Substitutions in a Minibinder Against an NlpC/P60 Protein

The target is an NlpC/P60 domain-containing protein from the Terrabacteria group, and the sequence used here may be a single domain of it.

Target sequence: MDYQPYVQKAIGWAKQQLESSDYCFLCLAFVEDAYEKSNGIEIFGGSTATESAELYAVLRGAGVPPPGAFVFYDWTGTIHGVTKNWGHVGLSCGDGKIIHAWGKVREDDYLAVEQLEAPPGSTPPRYIGWVGVERILQGHRGGNLPHDS

Starting minibinder, 79 residues: DRELIEGLARMIRHFLEKLRRYGVADDPAVQRLRAEFREAIEKRDLESLQRLAATALALYAILKKARKEEHEEEEERRQ

Backbone model:
């Protein structure tokens, strides 16, 4: 299967969201929407970035993330009054940059993310690895969601 | 706290939209969530919004897991 069109659409969609605050607290939803909304598909990750990293069996130290990869980090912070490792995730552009929701949608070098200022009471994000488009789209459901248009 | 309230509201709206796209908007639990969310936003009730965000995530997680399992069962039957 040729995944290049899926990747190109996802990255293009993500770049259109730069500076948006619509995905605050929703880093996983952001990268999943990049594929789902731009391609009209459903993908089956976890409910948090940490759960998705575990589900995808993300590997540390796998080189520069290829285009369209999900790039995962550990991050402990407070969302809806619950403090735990929610994780963090971004969408790889393939040149060492990711597009990710960190407060607002921004573009950063994937390793420079570890140096971002962490919110009070939270940990800095720590890079753990990436998963490629072939795994992300494994078993995806295409088709006619009620509001594809 | 204004930014936190707005962030929680965006989070809850996002999950409500996902639940709608998955075809369960008429589920009684989803309708209660929508009604309680509307009231909590109107009152700027932070404690309720935190509880409702947790509820929205839990409903979404349950639905996402169920859809994943249904899809995996369909794939197994094709083999």
């Amino acid at each position: 299967m040729d995944y290049q069109p899926y990747v190109q659409k996802a990255i293009g969609w993500a770049k259109q969201q730069l500076e948006s605050s619509d995905y605050c607290f929703l880093c996983l939803a952001f990268v999943e929407d990049a594929y789902e909304k731009s391609n009209g598909i459903e993908i089956f990750g976890g409910s948090t970035a940490t759960e998705s990293a575990e589900l995808y069996a993300v590997l540390r130290g796998a080189g520069v993330p290829p285009p369209g990869a999900f790039v995962f980090y550990d991050w402990t912070g407070t969302i809806h009054g619950v403090t735990k490792n929610w994780g963090h995730v971004g969408l790889s552009c393939g040149d060492g940059k990711i597009i990710h929701a960190w407060g607002k949608v921004r573009e950063d070098d994937y390793l420079a993310v570890e140096q971002l200022e962490a919110p009070p009471g939270s940990t800095p994000p720590r890079y753990i690895g990436w998963v490629g488009v072939e795994r992300i789209l494994q078993g995806h459901r295409g088709g006619n969601l009620p509001h594809d248009s | 706290d204004r930014e936190l309230i707005e962030g929680l509201a965006r989070m809850i709206r996002h999950f409500l939209e996902k639940l709608r796209r998955y075809g369960v908007a008429d589920d009684p639990a989803v309708q209660r969530l929508r009604a309680e969310f509307r009231e909590a936003i109107e009152k700027r009730d932070l404690e309720s919004l935190q509880r409702l965000a947790a509820t929205a995530l839990a409903l979404y997680a349950i639905l996402k897991k169920a859809r994943k399992e249904e899809h995996e069962e369909e794939e197994e039957r094709r083999q």

The site is mostly loops. It includes the target's nonpolar Phe25, Leu26 and Ile79 and the rings of His80 and Trp86; an acidic helix bearing Glu32, Asp33 and Glu36; a loop from Glu42 to Ser47; and a tail from Gly139 onward. The binder meets it with helices 1 and 3.

All structures and effects on binding here are computed predictions, plausible but never measured. Each variant is made from, and compared with, the best design so far, called the incumbent.

Does E74P, near the end of helix 3, enhance binding? No, it is predicted to reduce binding greatly. The binder's Glu74 forms a salt bridge with the target's Arg141, while proline finds no lasting partner. Proline also lacks the amide hydrogen that a helix uses, so the cost may come from disturbing the helix as well as from losing the charge. Glu74 stays.

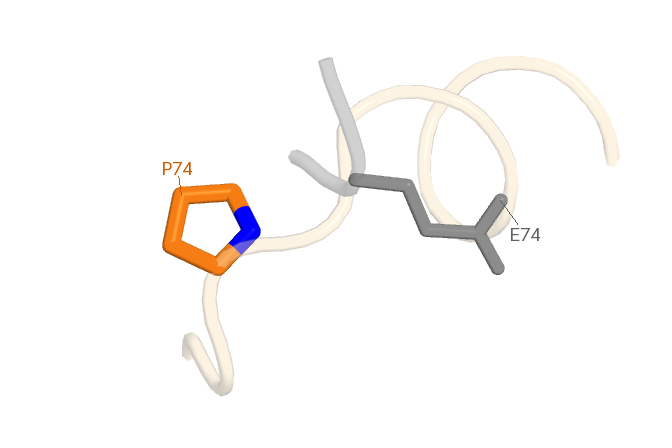
E74P with the old binder laid onto the new pose, the old side chain gray and the new orange; target residues, blue in other close-ups, are too distant to appear. Throughout, dashed lines are the polar contacts of just the one model drawn; a bond that most other predictions lack is treated as absent in the text.

Is complex formation favoured or disfavoured by A61L, in the middle of helix 3? Disfavoured, in the prediction. The binder's Ala61 only grazes the target's Ser47, whereas leucine rests against Ser47 and Trp86 and makes a backbone hydrogen bond to Ser47. Helix 1, however, trades contacts, and among its losses are those of Leu4 with the target's Phe25 and Leu8 with its His80. Extra bulk here seems to unsettle packing elsewhere, and alanine is kept.

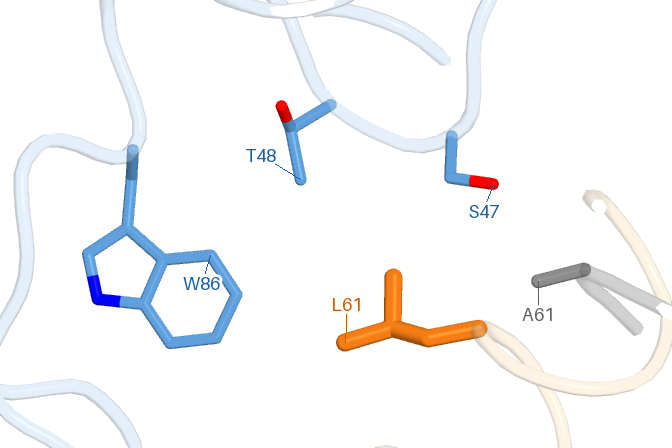
A61L beside the target's Ser47, Thr48 and Trp86.

Can you tell whether R21Q, in helix 1, binds more tightly or more loosely than the incumbent? More tightly, as modelled. The binder's Arg21 has a salt bridge with the target's Asp148, and glutamine gives this up, merely brushing Lys37. Elsewhere the binder's Leu8 gains packing against the target's Phe25, while its Arg10 and His71 lose some contact. These exchanges do not clearly explain the gain. R21Q is carried forward.

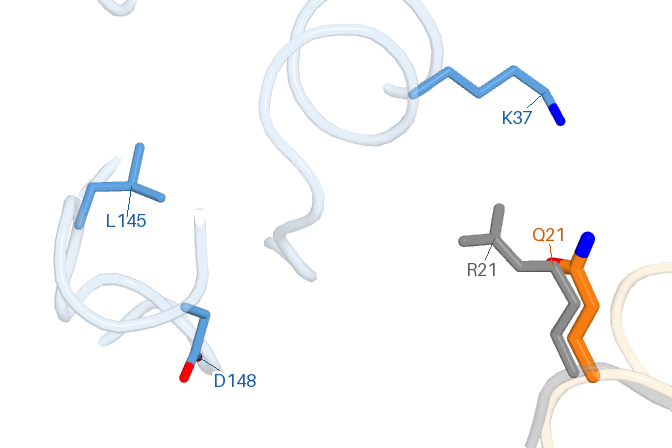
R21Q with the target's Lys37, Leu145 and Asp148.

Imagine a binder that differs from the incumbent only by L8I, in helix 1. How would its affinity compare? It is predicted to be far lower. The binder's Leu8 lies against the target's Phe25 and His80, but isoleucine hardly reaches Phe25, and the binder's Ala54 also loses His80. Isoleucine has the same atoms as leucine but branches nearer the backbone, so shape probably matters here. Leu8 remains.

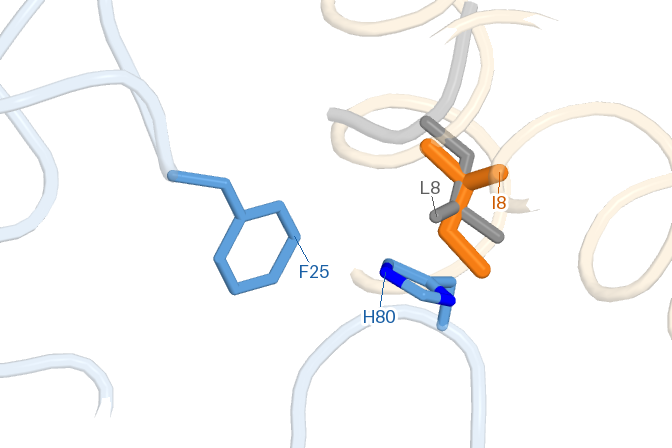
L8I with the target's Phe25 and His80.

How does E75L, near the end of helix 3, bind compared with the incumbent? It is expected to bind more tightly. Neither glutamate nor leucine holds a steady contact with the target, although the binder's distant Arg20 gains hydrogen bonds to the target's Ser149 and the backbone of His147. Leucine may stabilise the helix, or removing a negative charge may help near an acidic site, but no direct contact accounts for the result. E75L joins R21Q in the incumbent.

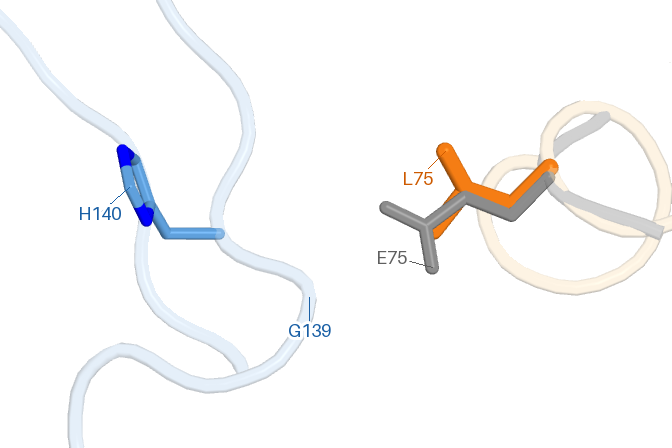
E75L with the target's Gly139 and His140.

Has binding improved with L57H, in helix 3? No, predicted binding is on a par. Both side chains lean on the target's Trp86, and histidine adds hydrogen bonds to His80 and the Ser47 backbone. Meanwhile the binder's Leu8 leaves the target's Phe25, and its Arg20 lets go of the target's tail. Gains and losses may cancel, especially as polar groups must shed water to bond with each other. Leu57 is retained.

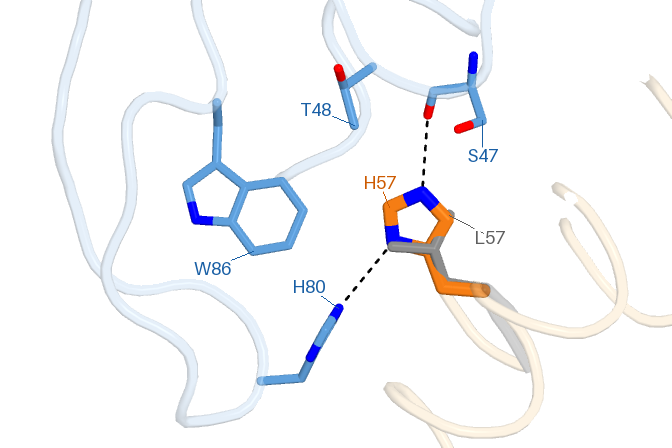
L57H among the target's Ser47, Thr48, His80 and Trp86.

Does Q21H, in helix 1, enhance binding? No, computed binding is essentially unaltered. In the present incumbent, Gln21 sits against the target's Leu145 and shares a backbone-to-backbone hydrogen bond with His147. Histidine keeps neither, but the binder's Tyr22 and Arg67 gain packing with the target's Glu42, which may compensate. The incumbent keeps Gln21.

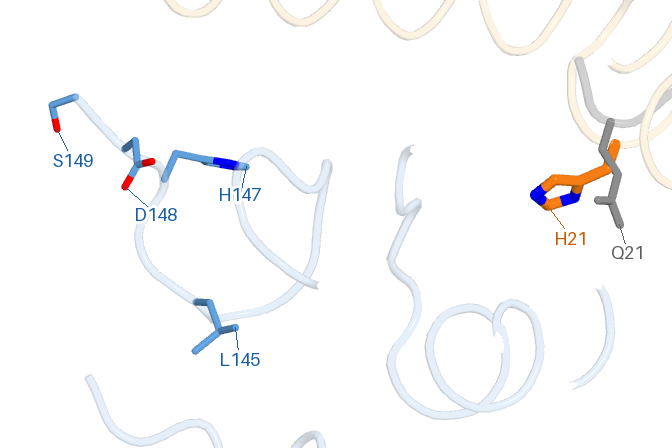
Q21H near the target's Leu145, His147, Asp148 and Ser149.

Is complex formation favoured or disfavoured by A61L now that R21Q and E75L are present? Strongly disfavoured, by prediction. Leucine again presses on the target's Ser47, which alanine only skims, and this time the binder shifts on the target. Its Leu4 and Leu8 come away from the target's Phe25, and Leu8 from His80 too. Both attempts suggest that there is little room at this position, so Ala61 stays.

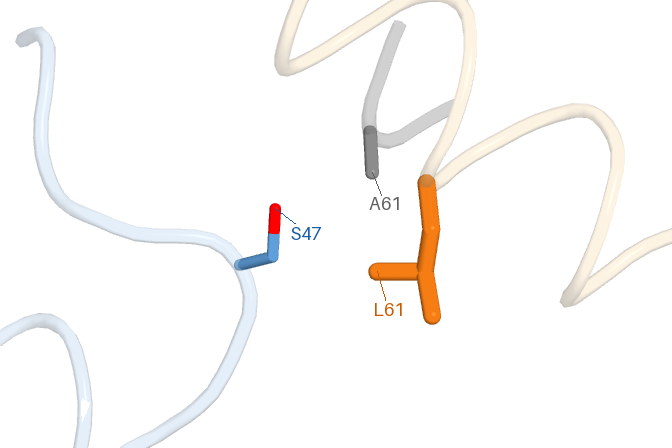
A61L next to the target's Ser47.

Would you say that A54L, in helix 3, binds more tightly or more loosely? Much more loosely, as modelled. The binder's Ala54 touches the target's His80, and leucine extends this contact to Val82. Yet the binder's Leu8 and Met11 lose the target's Phe25 and Ile79, respectively. The larger side chain probably props helix 1 away from its nonpolar partners. The substitution is dropped.

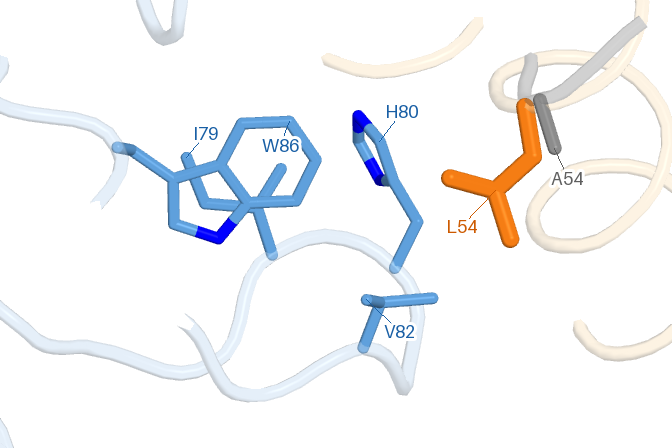
A54L with the target's Ile79, His80, Val82 and Trp86.

Suppose the only change is H71N, in helix 3. What happens to affinity? The predicted affinity is roughly unchanged. The binder's His71 lies against the target's Phe44 and Arg141 and hydrogen-bonds to the backbones of Gly139 and His140. The smaller asparagine preserves the Phe44 contact and the bond to Gly139, which appears to be enough. His71 stays in place.

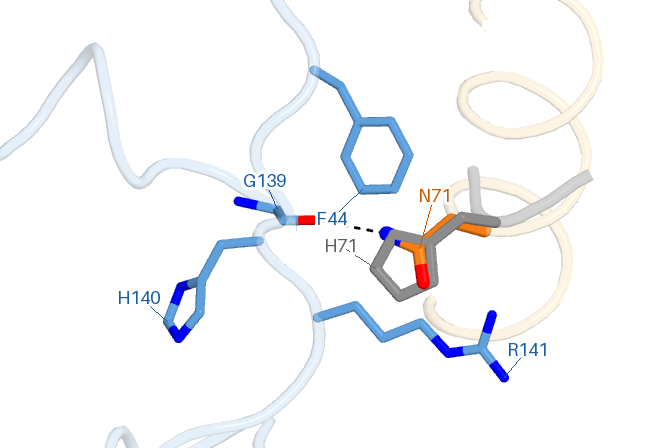
H71N with the target's Phe44, Gly139, His140 and Arg141.

How would you describe the binding of H14Y, in helix 1, beside the incumbent's? It is predicted to be tighter. The binder's His14 rests on the target's Leu26 and Ala29. Tyrosine keeps both, adds packing with Tyr23 and Asp33, and hydrogen-bonds to Asp33. An aromatic ring tipped with a hydroxyl seems well suited to this border between nonpolar and acidic surfaces. H14Y is carried forward with R21Q and E75L.

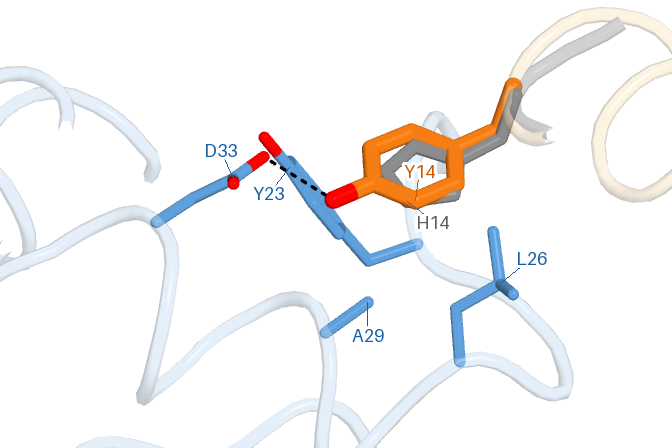
H14Y with the target's Tyr23, Leu26, Ala29 and Asp33.

Does R67Y, in helix 3, improve on the incumbent? No, modelled binding declines sharply. The binder's Arg67 forms a salt bridge with the target's Glu42 and touches Pro146, though it sits near the similarly charged Arg141. Tyrosine keeps only the Pro146 contact, and the binder's Lys18 also loses its bridge to the target's Asp33. A new hydrogen bond from the binder's Tyr22 to the target's Glu42 apparently cannot replace these charge pairs. Arg67 is kept.

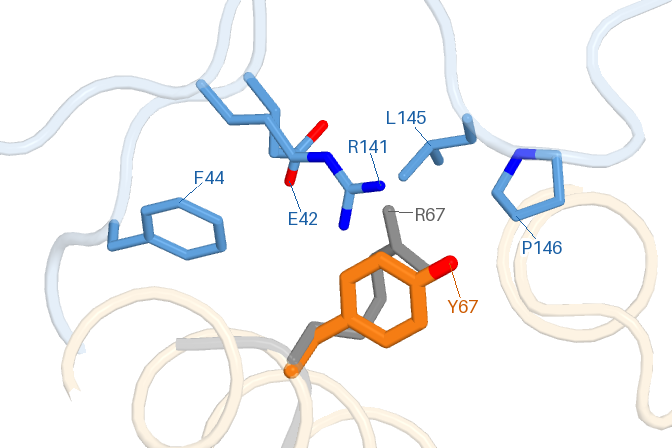
R67Y among the target's Glu42, Phe44, Arg141, Leu145 and Pro146.

Does R67K, at the same position, enhance binding? No, it reduces predicted binding. Lysine keeps the positive charge but loses arginine's contacts with the target's Glu42 and Pro146, making only glancing contact with Phe44 and Arg141. Charge alone therefore seems insufficient, and arginine's longer reach and broad guanidinium group are probably what engage Glu42. Arginine again stays.

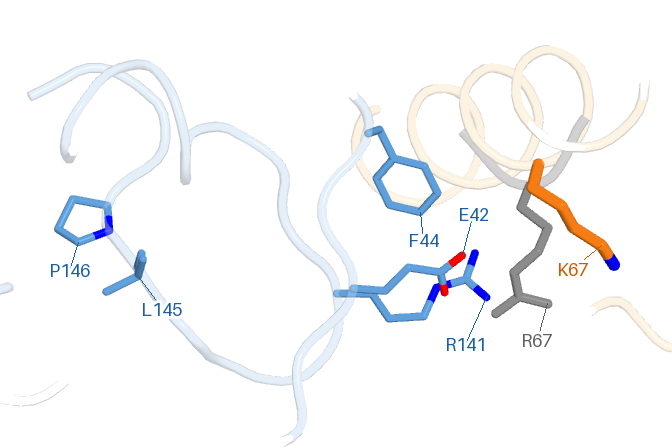
R67K among the target's Glu42, Phe44, Arg141, Leu145 and Pro146.

Does K64E, in helix 3, favour or disfavour complex formation? It is computed to disfavour it heavily. The binder's Lys64 makes a salt bridge with the target's Glu32 and a hydrogen bond to the Gly46 backbone. Glutamate makes neither and scarcely meets Ser47. The reversed charge is likely repelled by Glu32, and contacts along helix 1 rearrange as well. Lys64 remains.

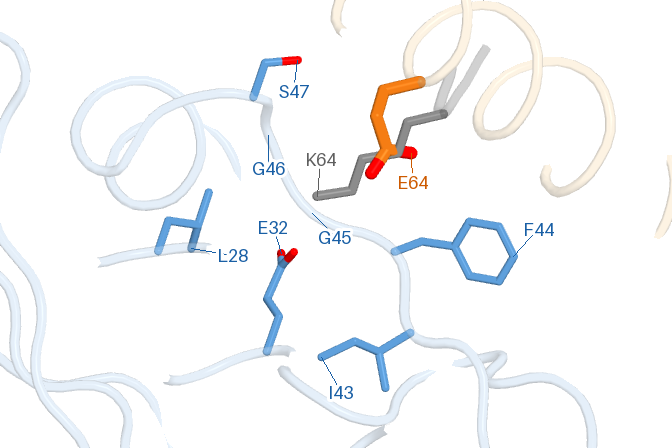
K64E with the target's Leu28, Glu32 and the loop from Ile43 to Ser47.

Will A53I, in helix 3, hold the target more tightly or more loosely? Far more loosely, according to the prediction. Alanine and isoleucine both contact the target's His80, but with isoleucine the binder's Leu4 and Leu8 lose the target's Phe25, and Leu8 loses His80. As at positions 54 and 61, enlarging an alanine appears to cost helix 1 its packing. Ala53 is retained.

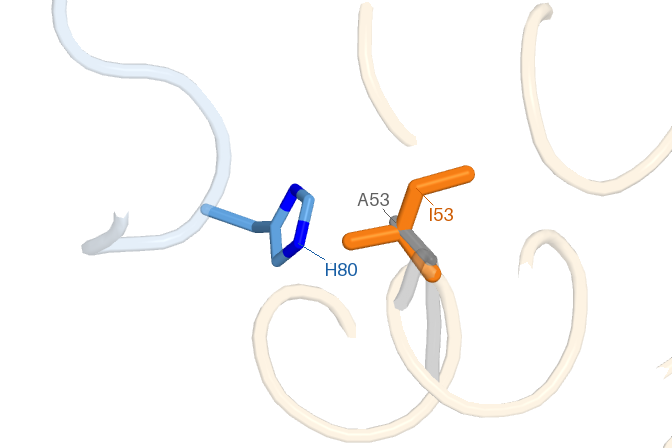
A53I against the target's His80.

Picture the incumbent with only Y14L changed, in helix 1. How would its affinity compare? The expected affinity is much lower. Leucine still meets the target's Tyr23 and Leu26, but loses tyrosine's contacts with Ala29 and Asp33, including the hydrogen bond. The binder's Leu4 and Leu8 also lose their packing, and salt bridges gained elsewhere do not rescue the variant. Taken with histidine's result, this suggests that the position rewards a ring with a polar group over plain hydrophobicity. Tyr14 stays.

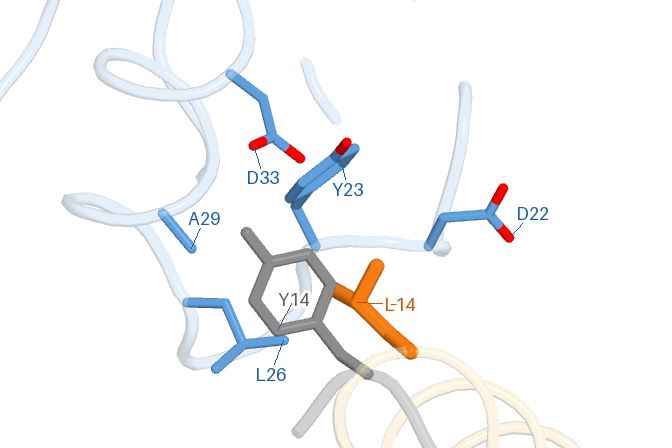
Y14L with the target's Asp22, Tyr23, Leu26, Ala29 and Asp33.

How does Y60F, in helix 3, bind relative to the incumbent? Much the same, as predicted. The binder's Tyr60 only brushes the target's Glu32, and phenylalanine has no persistent contact, so the hydroxyl seems to contribute little. The bridge from the binder's Lys18 to the target's Asp33 disappears without evident cost. The incumbent keeps Tyr60.

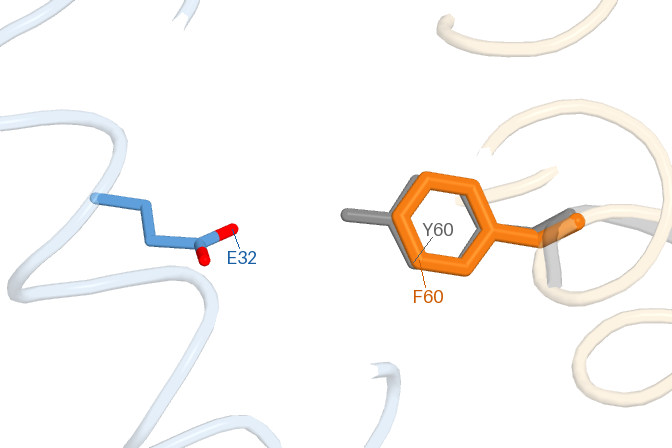
Y60F near the target's Glu32.

The best design overall carries R21Q, E75L and H14Y. It is predicted to bind far better than the starting design, and its interface is modelled with confidence.

Final sequence: DRELIEGLARMIRYFLEKLRQYGVADDPAVQRLRAEFREAIEKRDLESLQRLAATALALYAILKKARKEEHEEELERRQ

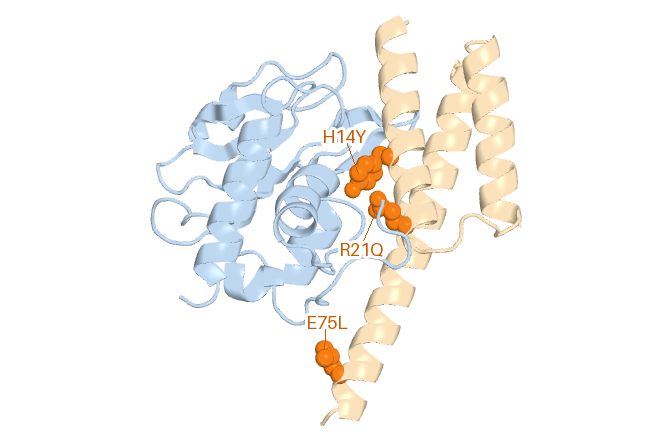
The whole final complex, with the target pale blue, the binder pale orange and the side chains changed by H14Y, R21Q and E75L as orange spheres.

What, then, does this target want from a binder? On helix 1, the predictions favour nonpolar Leu4, Leu8, Met11 and Phe15 over the surface formed by the target's Phe25, Leu26, Ile79 and His80, with leucine's particular shape at position 8. They favour tyrosine at position 14, spanning the target's Leu26 and Asp33, while the binder's Lys18 faces the acidic helix. At position 21, glutamine does better than arginine, and histidine about as well as glutamine.

On helix 3, they favour small side chains at positions 53, 54 and 61, lysine at 64 for the target's Glu32, and arginine at 67 for its Glu42. Leucine at 75 helps without a steady contact of its own. Histidine at 57, phenylalanine at 60 and asparagine at 71 are each tolerated.

The predictions argue against proline at 74, a negative charge at 64, lysine or tyrosine at 67, isoleucine at 8 and leucine at 14. They also argue against bulk in place of the interface alanines, where a larger side chain can gain local contacts while helix 1 loses its packing against the target's Phe25.